Design review of a minibinder against an Acidobacteriota response regulatory domain

The starting design is a 75-residue minibinder that lays two helices against a response regulatory domain-containing protein from an Acidobacteriota bacterium. All structures and binding effects described here come from computation, not from experiment.

Target sequence: MSRIRVLLADDNIQVLEYVRDFLSANHCEVVGAVTDGQAAVDAAAQLLPDVVVLDLSMPVLNGIEAAKRMIEARPSTKVIFLTVEKDRDTCHAALEVGARGYVLKPRLATDLVPAITLANDGGCFVSAGCESRPNDPHFSA

Starting design: SNEEIIEELEKLIEIIEELIFKVMELYQEISKKLKKKGDKKGAKIVYKIFHTILKILQIILDFVEAMLEIVKENQ

On binder helix 1, E17 forms a salt bridge with target K86 and joins I20 and F21 around target P106, in a loop. Binder M24 lies against target Y18 and L108, while E25, Y27, Q28 and K35 follow the target helix that carries Q14, E17, Y18 and D21. On binder helix 2, Y47, H51 and L54 gather around target Y18. Further along, binder K55 and Q58 meet the target stretch from R107 to T110, and binder D62 and E65 pair with target R107.

Each candidate is made from the baseline, meaning the best design so far, and is compared with it. Substitutions carry forward only when a candidate becomes the new baseline.

The first candidate is E17N+I20V+Y27L+K35V. Binder E17 and I20 contact target P106, E17 also pairs with target K86, and binder Y27 and K35 hold target D21 by a hydrogen bond and a salt bridge. The combination is predicted to bind far worse, and no reliable pose emerges. Removing polar links at both ends of the helix 1 interface is a plausible cause, but no single substitution can be blamed.

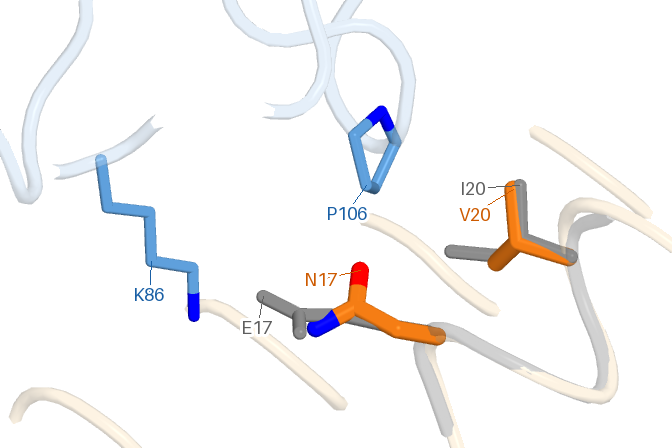
E17N and I20V are laid onto the earlier pose near target K86 and P106, with old side chains gray, new ones orange and target residues blue. In every panel, a dashed line is a polar contact in that particular model; the text counts only contacts that most of the models share.

I20A shortens a binder side chain that rests on target P106. It comes out behind in the prediction. Alanine keeps no lasting contact with the target, and binder Q58 loses its hydrogen bond to the backbone of target R107. Nonpolar bulk against the proline ring probably helps seat this loop.

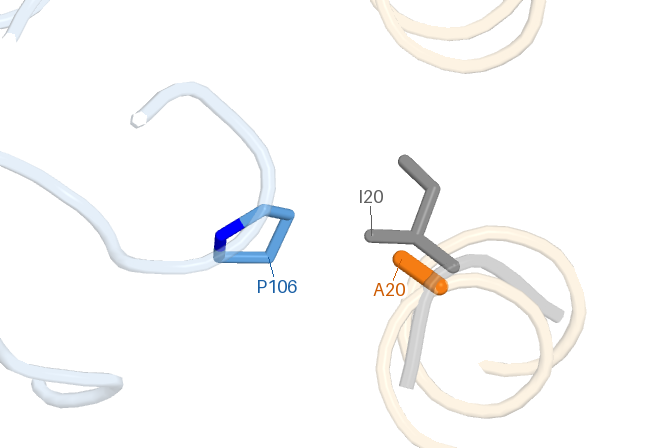
I20A is shown beside target P106.

H51W replaces the binder histidine that hydrogen-bonds to target Y18 and leans on F22. This is expected to hurt badly, and the binder can no longer be placed with confidence. The larger indole may not fit where the histidine sits, or may be unable to reproduce its hydrogen bond.

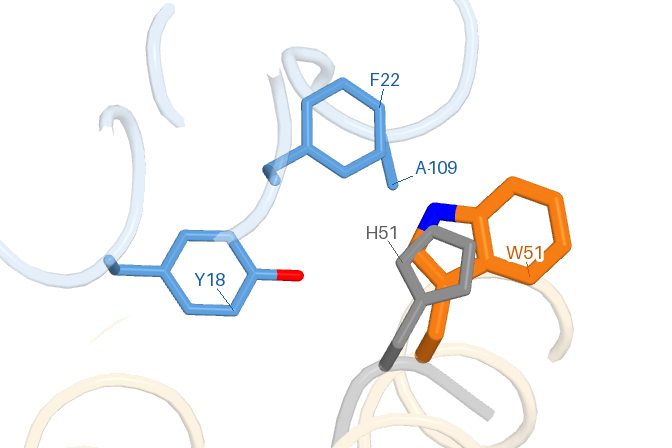
H51W is shown with target Y18, F22 and A109.

In the middle of binder helix 1, M24A cuts back the side chain that reaches target Y18 and L108. The candidate falls far behind in the prediction, with no dependable pose. A methyl group likely leaves too much empty space at the center of the interface.

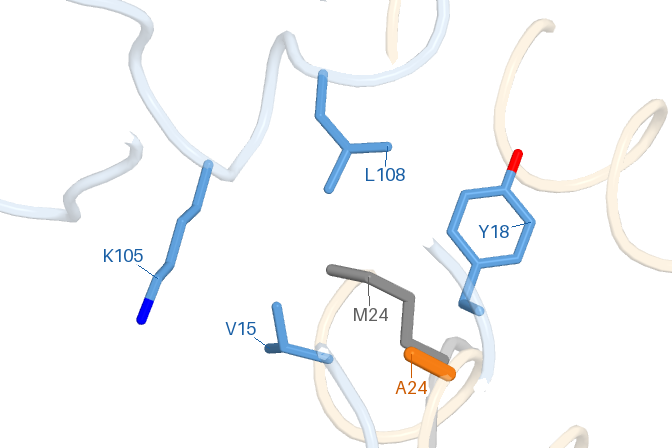
M24A is shown among target V15, Y18, K105 and L108.

L61I moves the branch point of a binder residue that only grazes target P106 and R107. Predicted binding is essentially unchanged, so leucine stays. Isoleucine brushes the same residues, which suggests that the exact shape matters little in so light a contact.

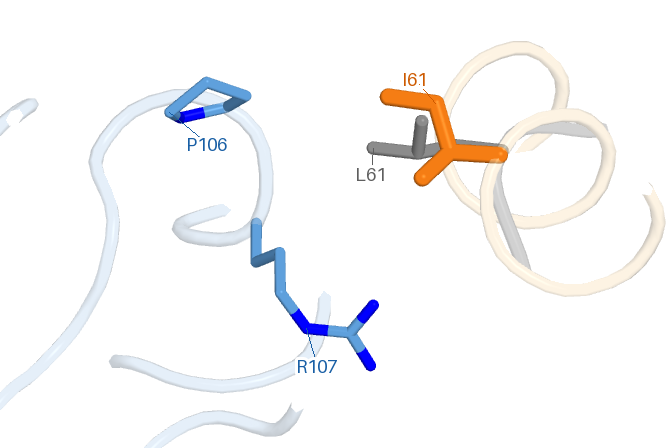
L61I is shown near target P106 and R107.

Binder Y47 spreads across target Y18, D21, F22 and A25, and Y47S exchanges it for a small polar residue. The candidate is predicted to bind much worse and has no trustworthy pose. Serine keeps a hydroxyl but presumably cannot replace the broad surface that the ring lays on the target helix.

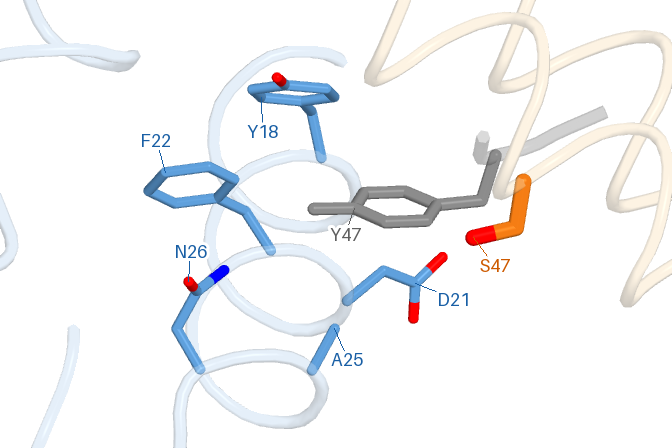
Y47S is shown with target Y18, D21, F22, A25 and N26.

L54V shortens another binder neighbor of target Y18. The prediction comes out about level, and the baseline stands. Valine still reaches Y18, which may be enough here, even though binder Y47 loses its own contact with that ring.

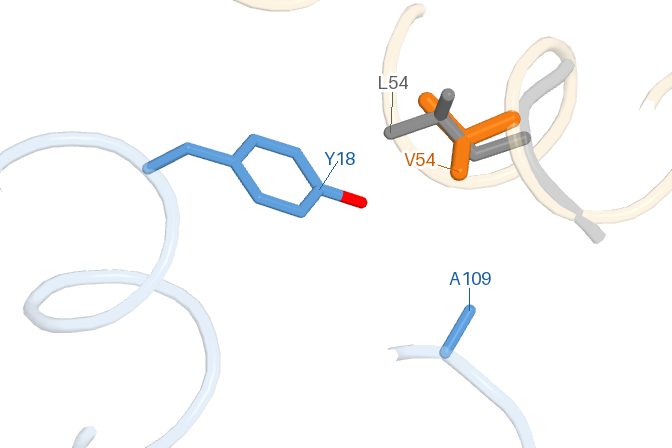
L54V is shown with target Y18 and A109.

Q58E puts a negative charge where binder glutamine hydrogen-bonds to the backbone of target R107 and lies against R107 and T110. It comes out ahead in the prediction and becomes the baseline. The glutamate nestles against target P106, R107 and A109, with hydrogen bonds to the backbone of A109 and T110 and to the T110 side chain. Those last two residues lie in the first turn of a helix, where backbone NH groups typically lack partners, so the carboxylate probably gains by capping that helix end.

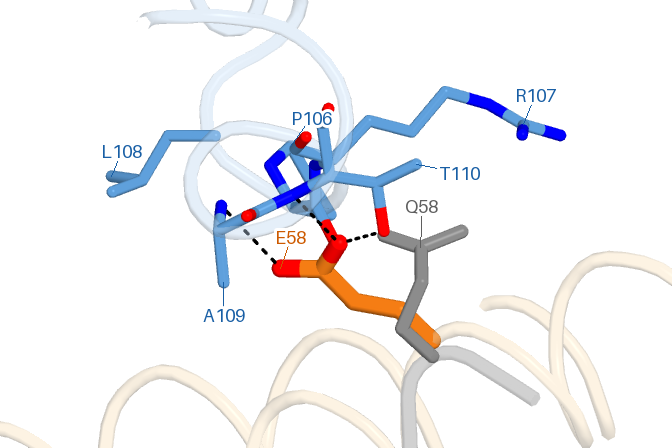
Q58E is shown beside the target stretch from P106 to T110.

K35H+H51M+K55M+E73V alters both binder helices. K35 pairs with target D21, H51 engages target Y18 and F22, K55 touches target A109, and E73 has no consistent target partner. Together the substitutions are expected to hurt severely, and they yield no reliable pose. Losing the histidine's hydrogen bond would fit the H51W result, but the other substitutions may contribute.

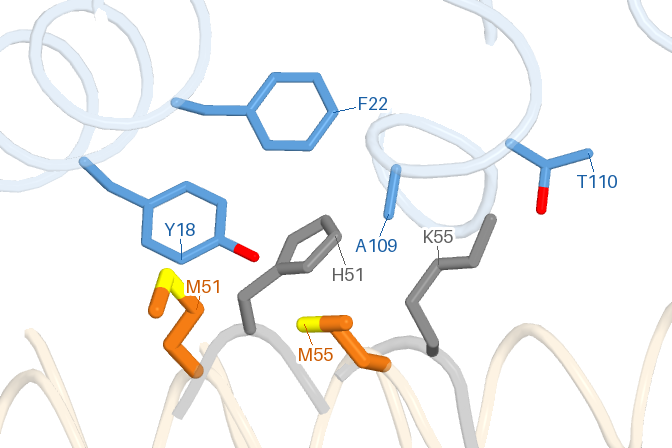
H51M and K55M are shown with target Y18, F22, A109 and T110.

Q28Y places an aromatic ring where binder glutamine meets target Q14 and E17. The candidate is predicted to bind better, and Y28 joins E58 in the baseline. Tyrosine keeps those neighbors and extends to target I13, while binder Y27 loses its close packing against target D21. Covering the nonpolar I13 side chain is the likely gain.

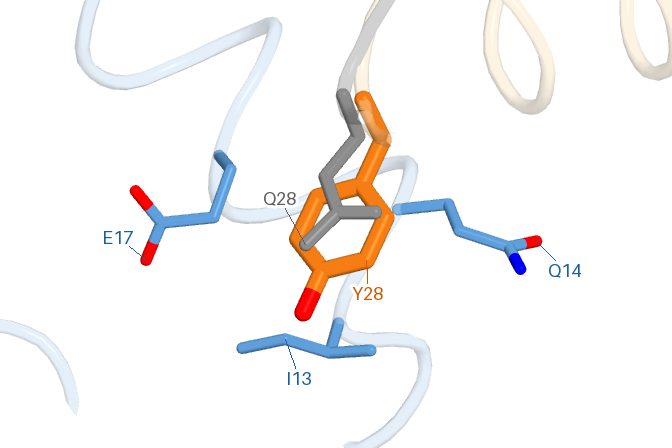
Q28Y is shown with target I13, Q14 and E17.

D62E lengthens a binder acid that forms a salt bridge with target R107. It makes no clear difference to the prediction and is not kept. Glutamate has the same charge but only skims R107, suggesting that this bridge contributes little, perhaps because water competes for both charges.

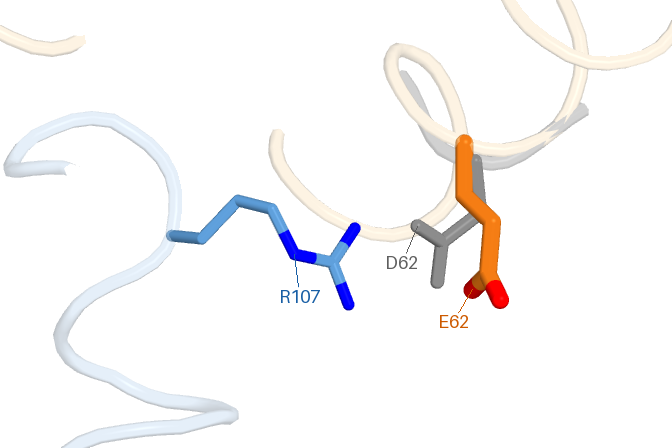
D62E is shown next to target R107.

The next candidate is L12E+M24I+K55L+V71A. In the baseline, binder M24 contacts target V15, Y18 and L108, binder K55 rests on target A109, and L12 and V71 make no regular contact with the target. The set is expected to help, and all four substitutions carry forward. Binder I24 now lies against target Q14, L55 stays on target A109, and F21 loses touch with target V15, while E12 and A71 remain off the interface. Leucine may suit the alanine methyl better than lysine does, and isoleucine may retain bulk that M24A lacks. The contacts do not reveal which substitution is responsible.

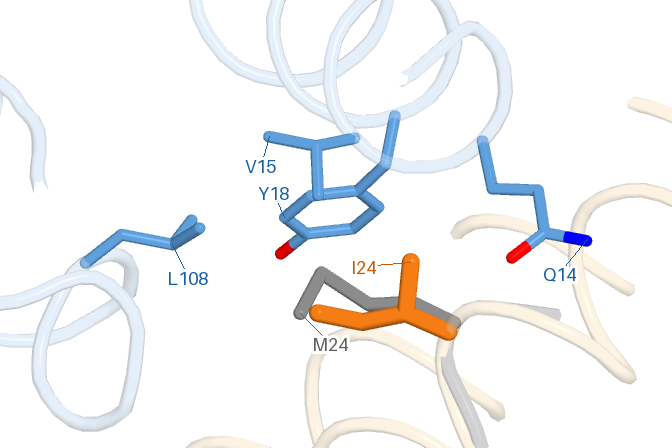
M24I is shown with target Q14, V15, Y18 and L108.

E58K reverses the charge of the binder residue that hydrogen-bonds to target A109 and T110. The result is a worse binder in the prediction, so glutamate remains. Lysine lies along target R107 and T110 without those bonds, although binder F21 regains target V15. This supports the capping interpretation, since lysine's charged amine cannot accept hydrogen bonds and may also be repelled by R107.

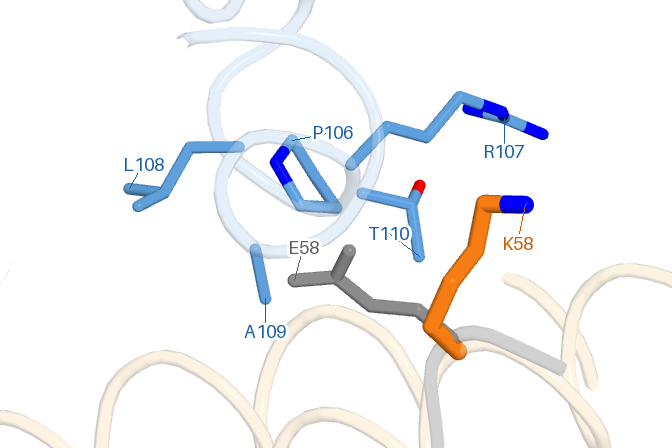
E58K is shown beside target P106, R107, L108, A109 and T110.

V46A trims a residue on binder helix 2 that has no persistent target contact. The prediction hardly moves, and valine is retained. Alanine is likewise off the interface. A salt bridge appears between binder K35 and target E17, with no evident benefit.

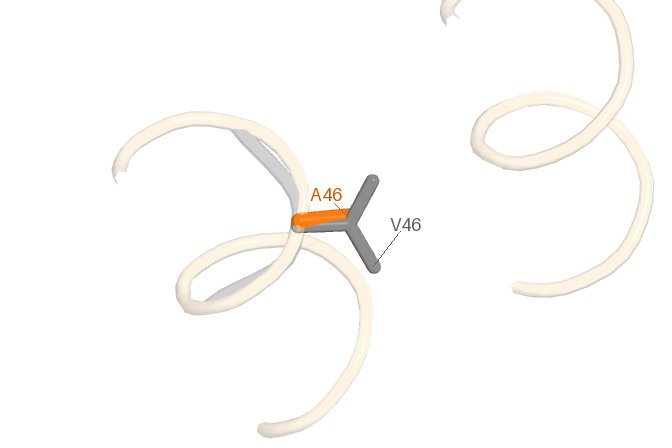
V46A is shown with no target residue near enough to draw.

D62Q removes the charge from the binder's partner for target R107. It is expected neither to help nor to hurt, leaving the baseline as it is. Glutamine rests against R107 and hydrogen-bonds to target T110, and binder E58 adds a bond to the backbone of target L108. These contacts may offset the lost bridge, or the position may simply matter little.

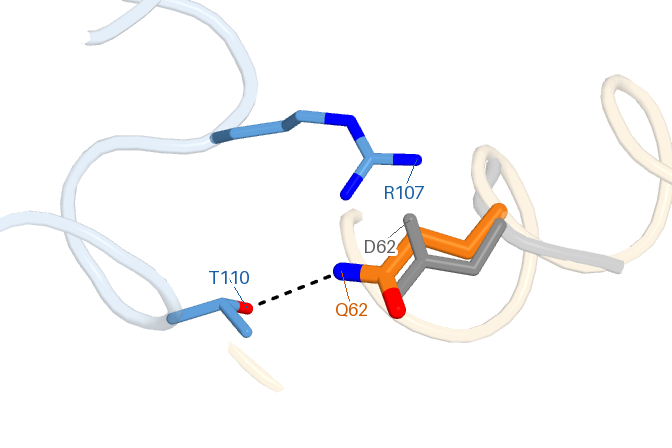
D62Q is shown with target R107 and T110.

Y47W enlarges the binder ring that covers target Y18, D21, F22 and A25. This candidate comes out behind in the prediction and is dropped. Tryptophan keeps D21, F22 and A25 but misses Y18. L54V loses that same contact at no clear cost, so the loss alone is an incomplete explanation, and tyrosine's shape or hydroxyl may also matter.

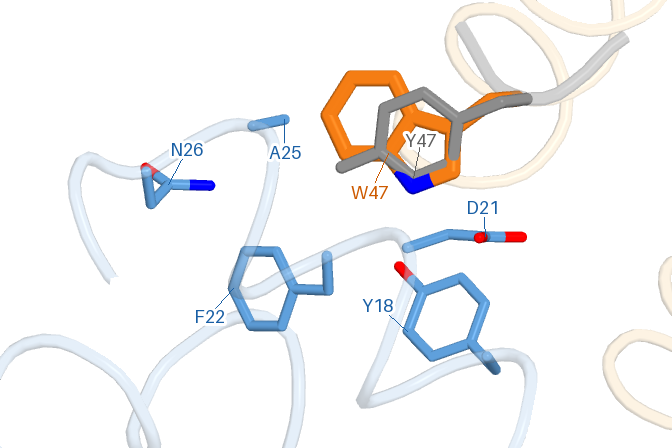
Y47W is shown against target Y18, D21, F22, A25 and N26.

D62L puts a nonpolar side chain in place of the binder aspartate paired with target R107. Predicted binding stays about the same, and the substitution is not adopted. Leucine scarcely reaches the arginine. Together with the glutamate and glutamine results, this points to a tolerant position at the rim of the site.

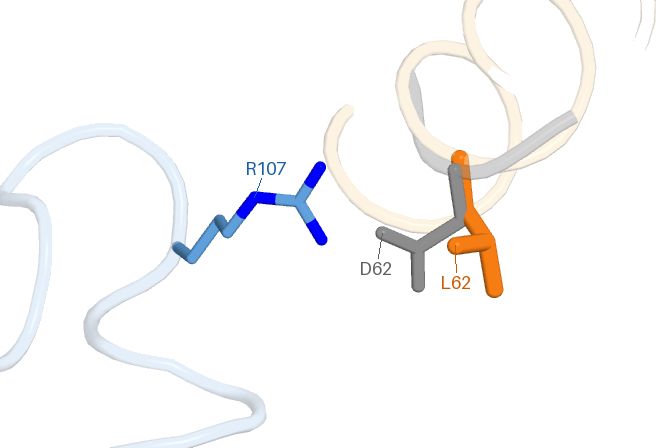
D62L is shown near target R107.

F21M swaps the binder ring that sits against target V84, K105 and P106 for a flexible nonpolar chain. It roughly ties with the baseline in the prediction, so phenylalanine stays. Methionine keeps K105 and P106 but gives up V84, suggesting that the V84 contact is dispensable while the loop remains covered.

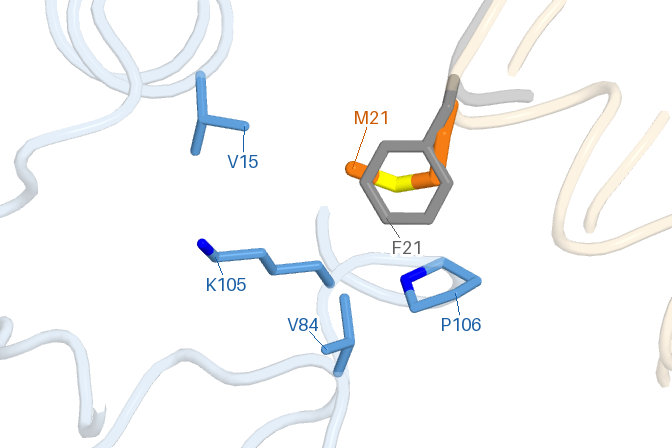
F21M is shown with target V15, V84, K105 and P106.

The best design overall is the start with L12E+M24I+Q28Y+K55L+Q58E+V71A. It is predicted to bind far better than the starting design, and its interface is modelled with confidence.

Final design: SNEEIIEELEKEIEIIEELIFKVIELYYEISKKLKKKGDKKGAKIVYKIFHTILLILEIILDFVEAMLEIAKENQ

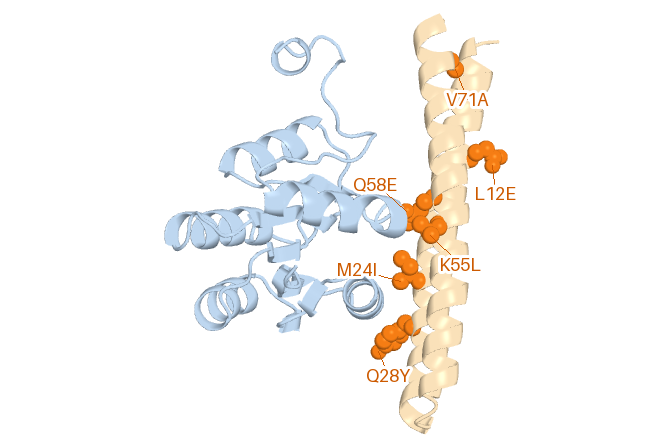
The whole final complex is shown with the target pale blue, the binder pale orange and the side chains that differ from the start as orange spheres.

The predictions favor a binder that holds both the target helix around Y18 and the target stretch from P106 to T110. Facing that helix, they favor tyrosine at binder position 47, histidine at 51 to hydrogen-bond with target Y18, a substantial nonpolar residue such as isoleucine or methionine at 24, and tyrosine at 28 to reach target I13. Facing the other stretch, they favor isoleucine at binder position 20 against target P106, and glutamate at 58 to accept hydrogen bonds from target A109 and T110. Binder L55 and the polar links from binder E17, Y27 and K35 are reasonable to keep, though none is tested alone.

There is room to vary binder position 62, and positions 21, 54 and 61 each accept the nonpolar alternative tried. The predictions argue against very small residues at binder positions 20, 24 and 47, tryptophan at 47 or 51, and a positive charge at 58.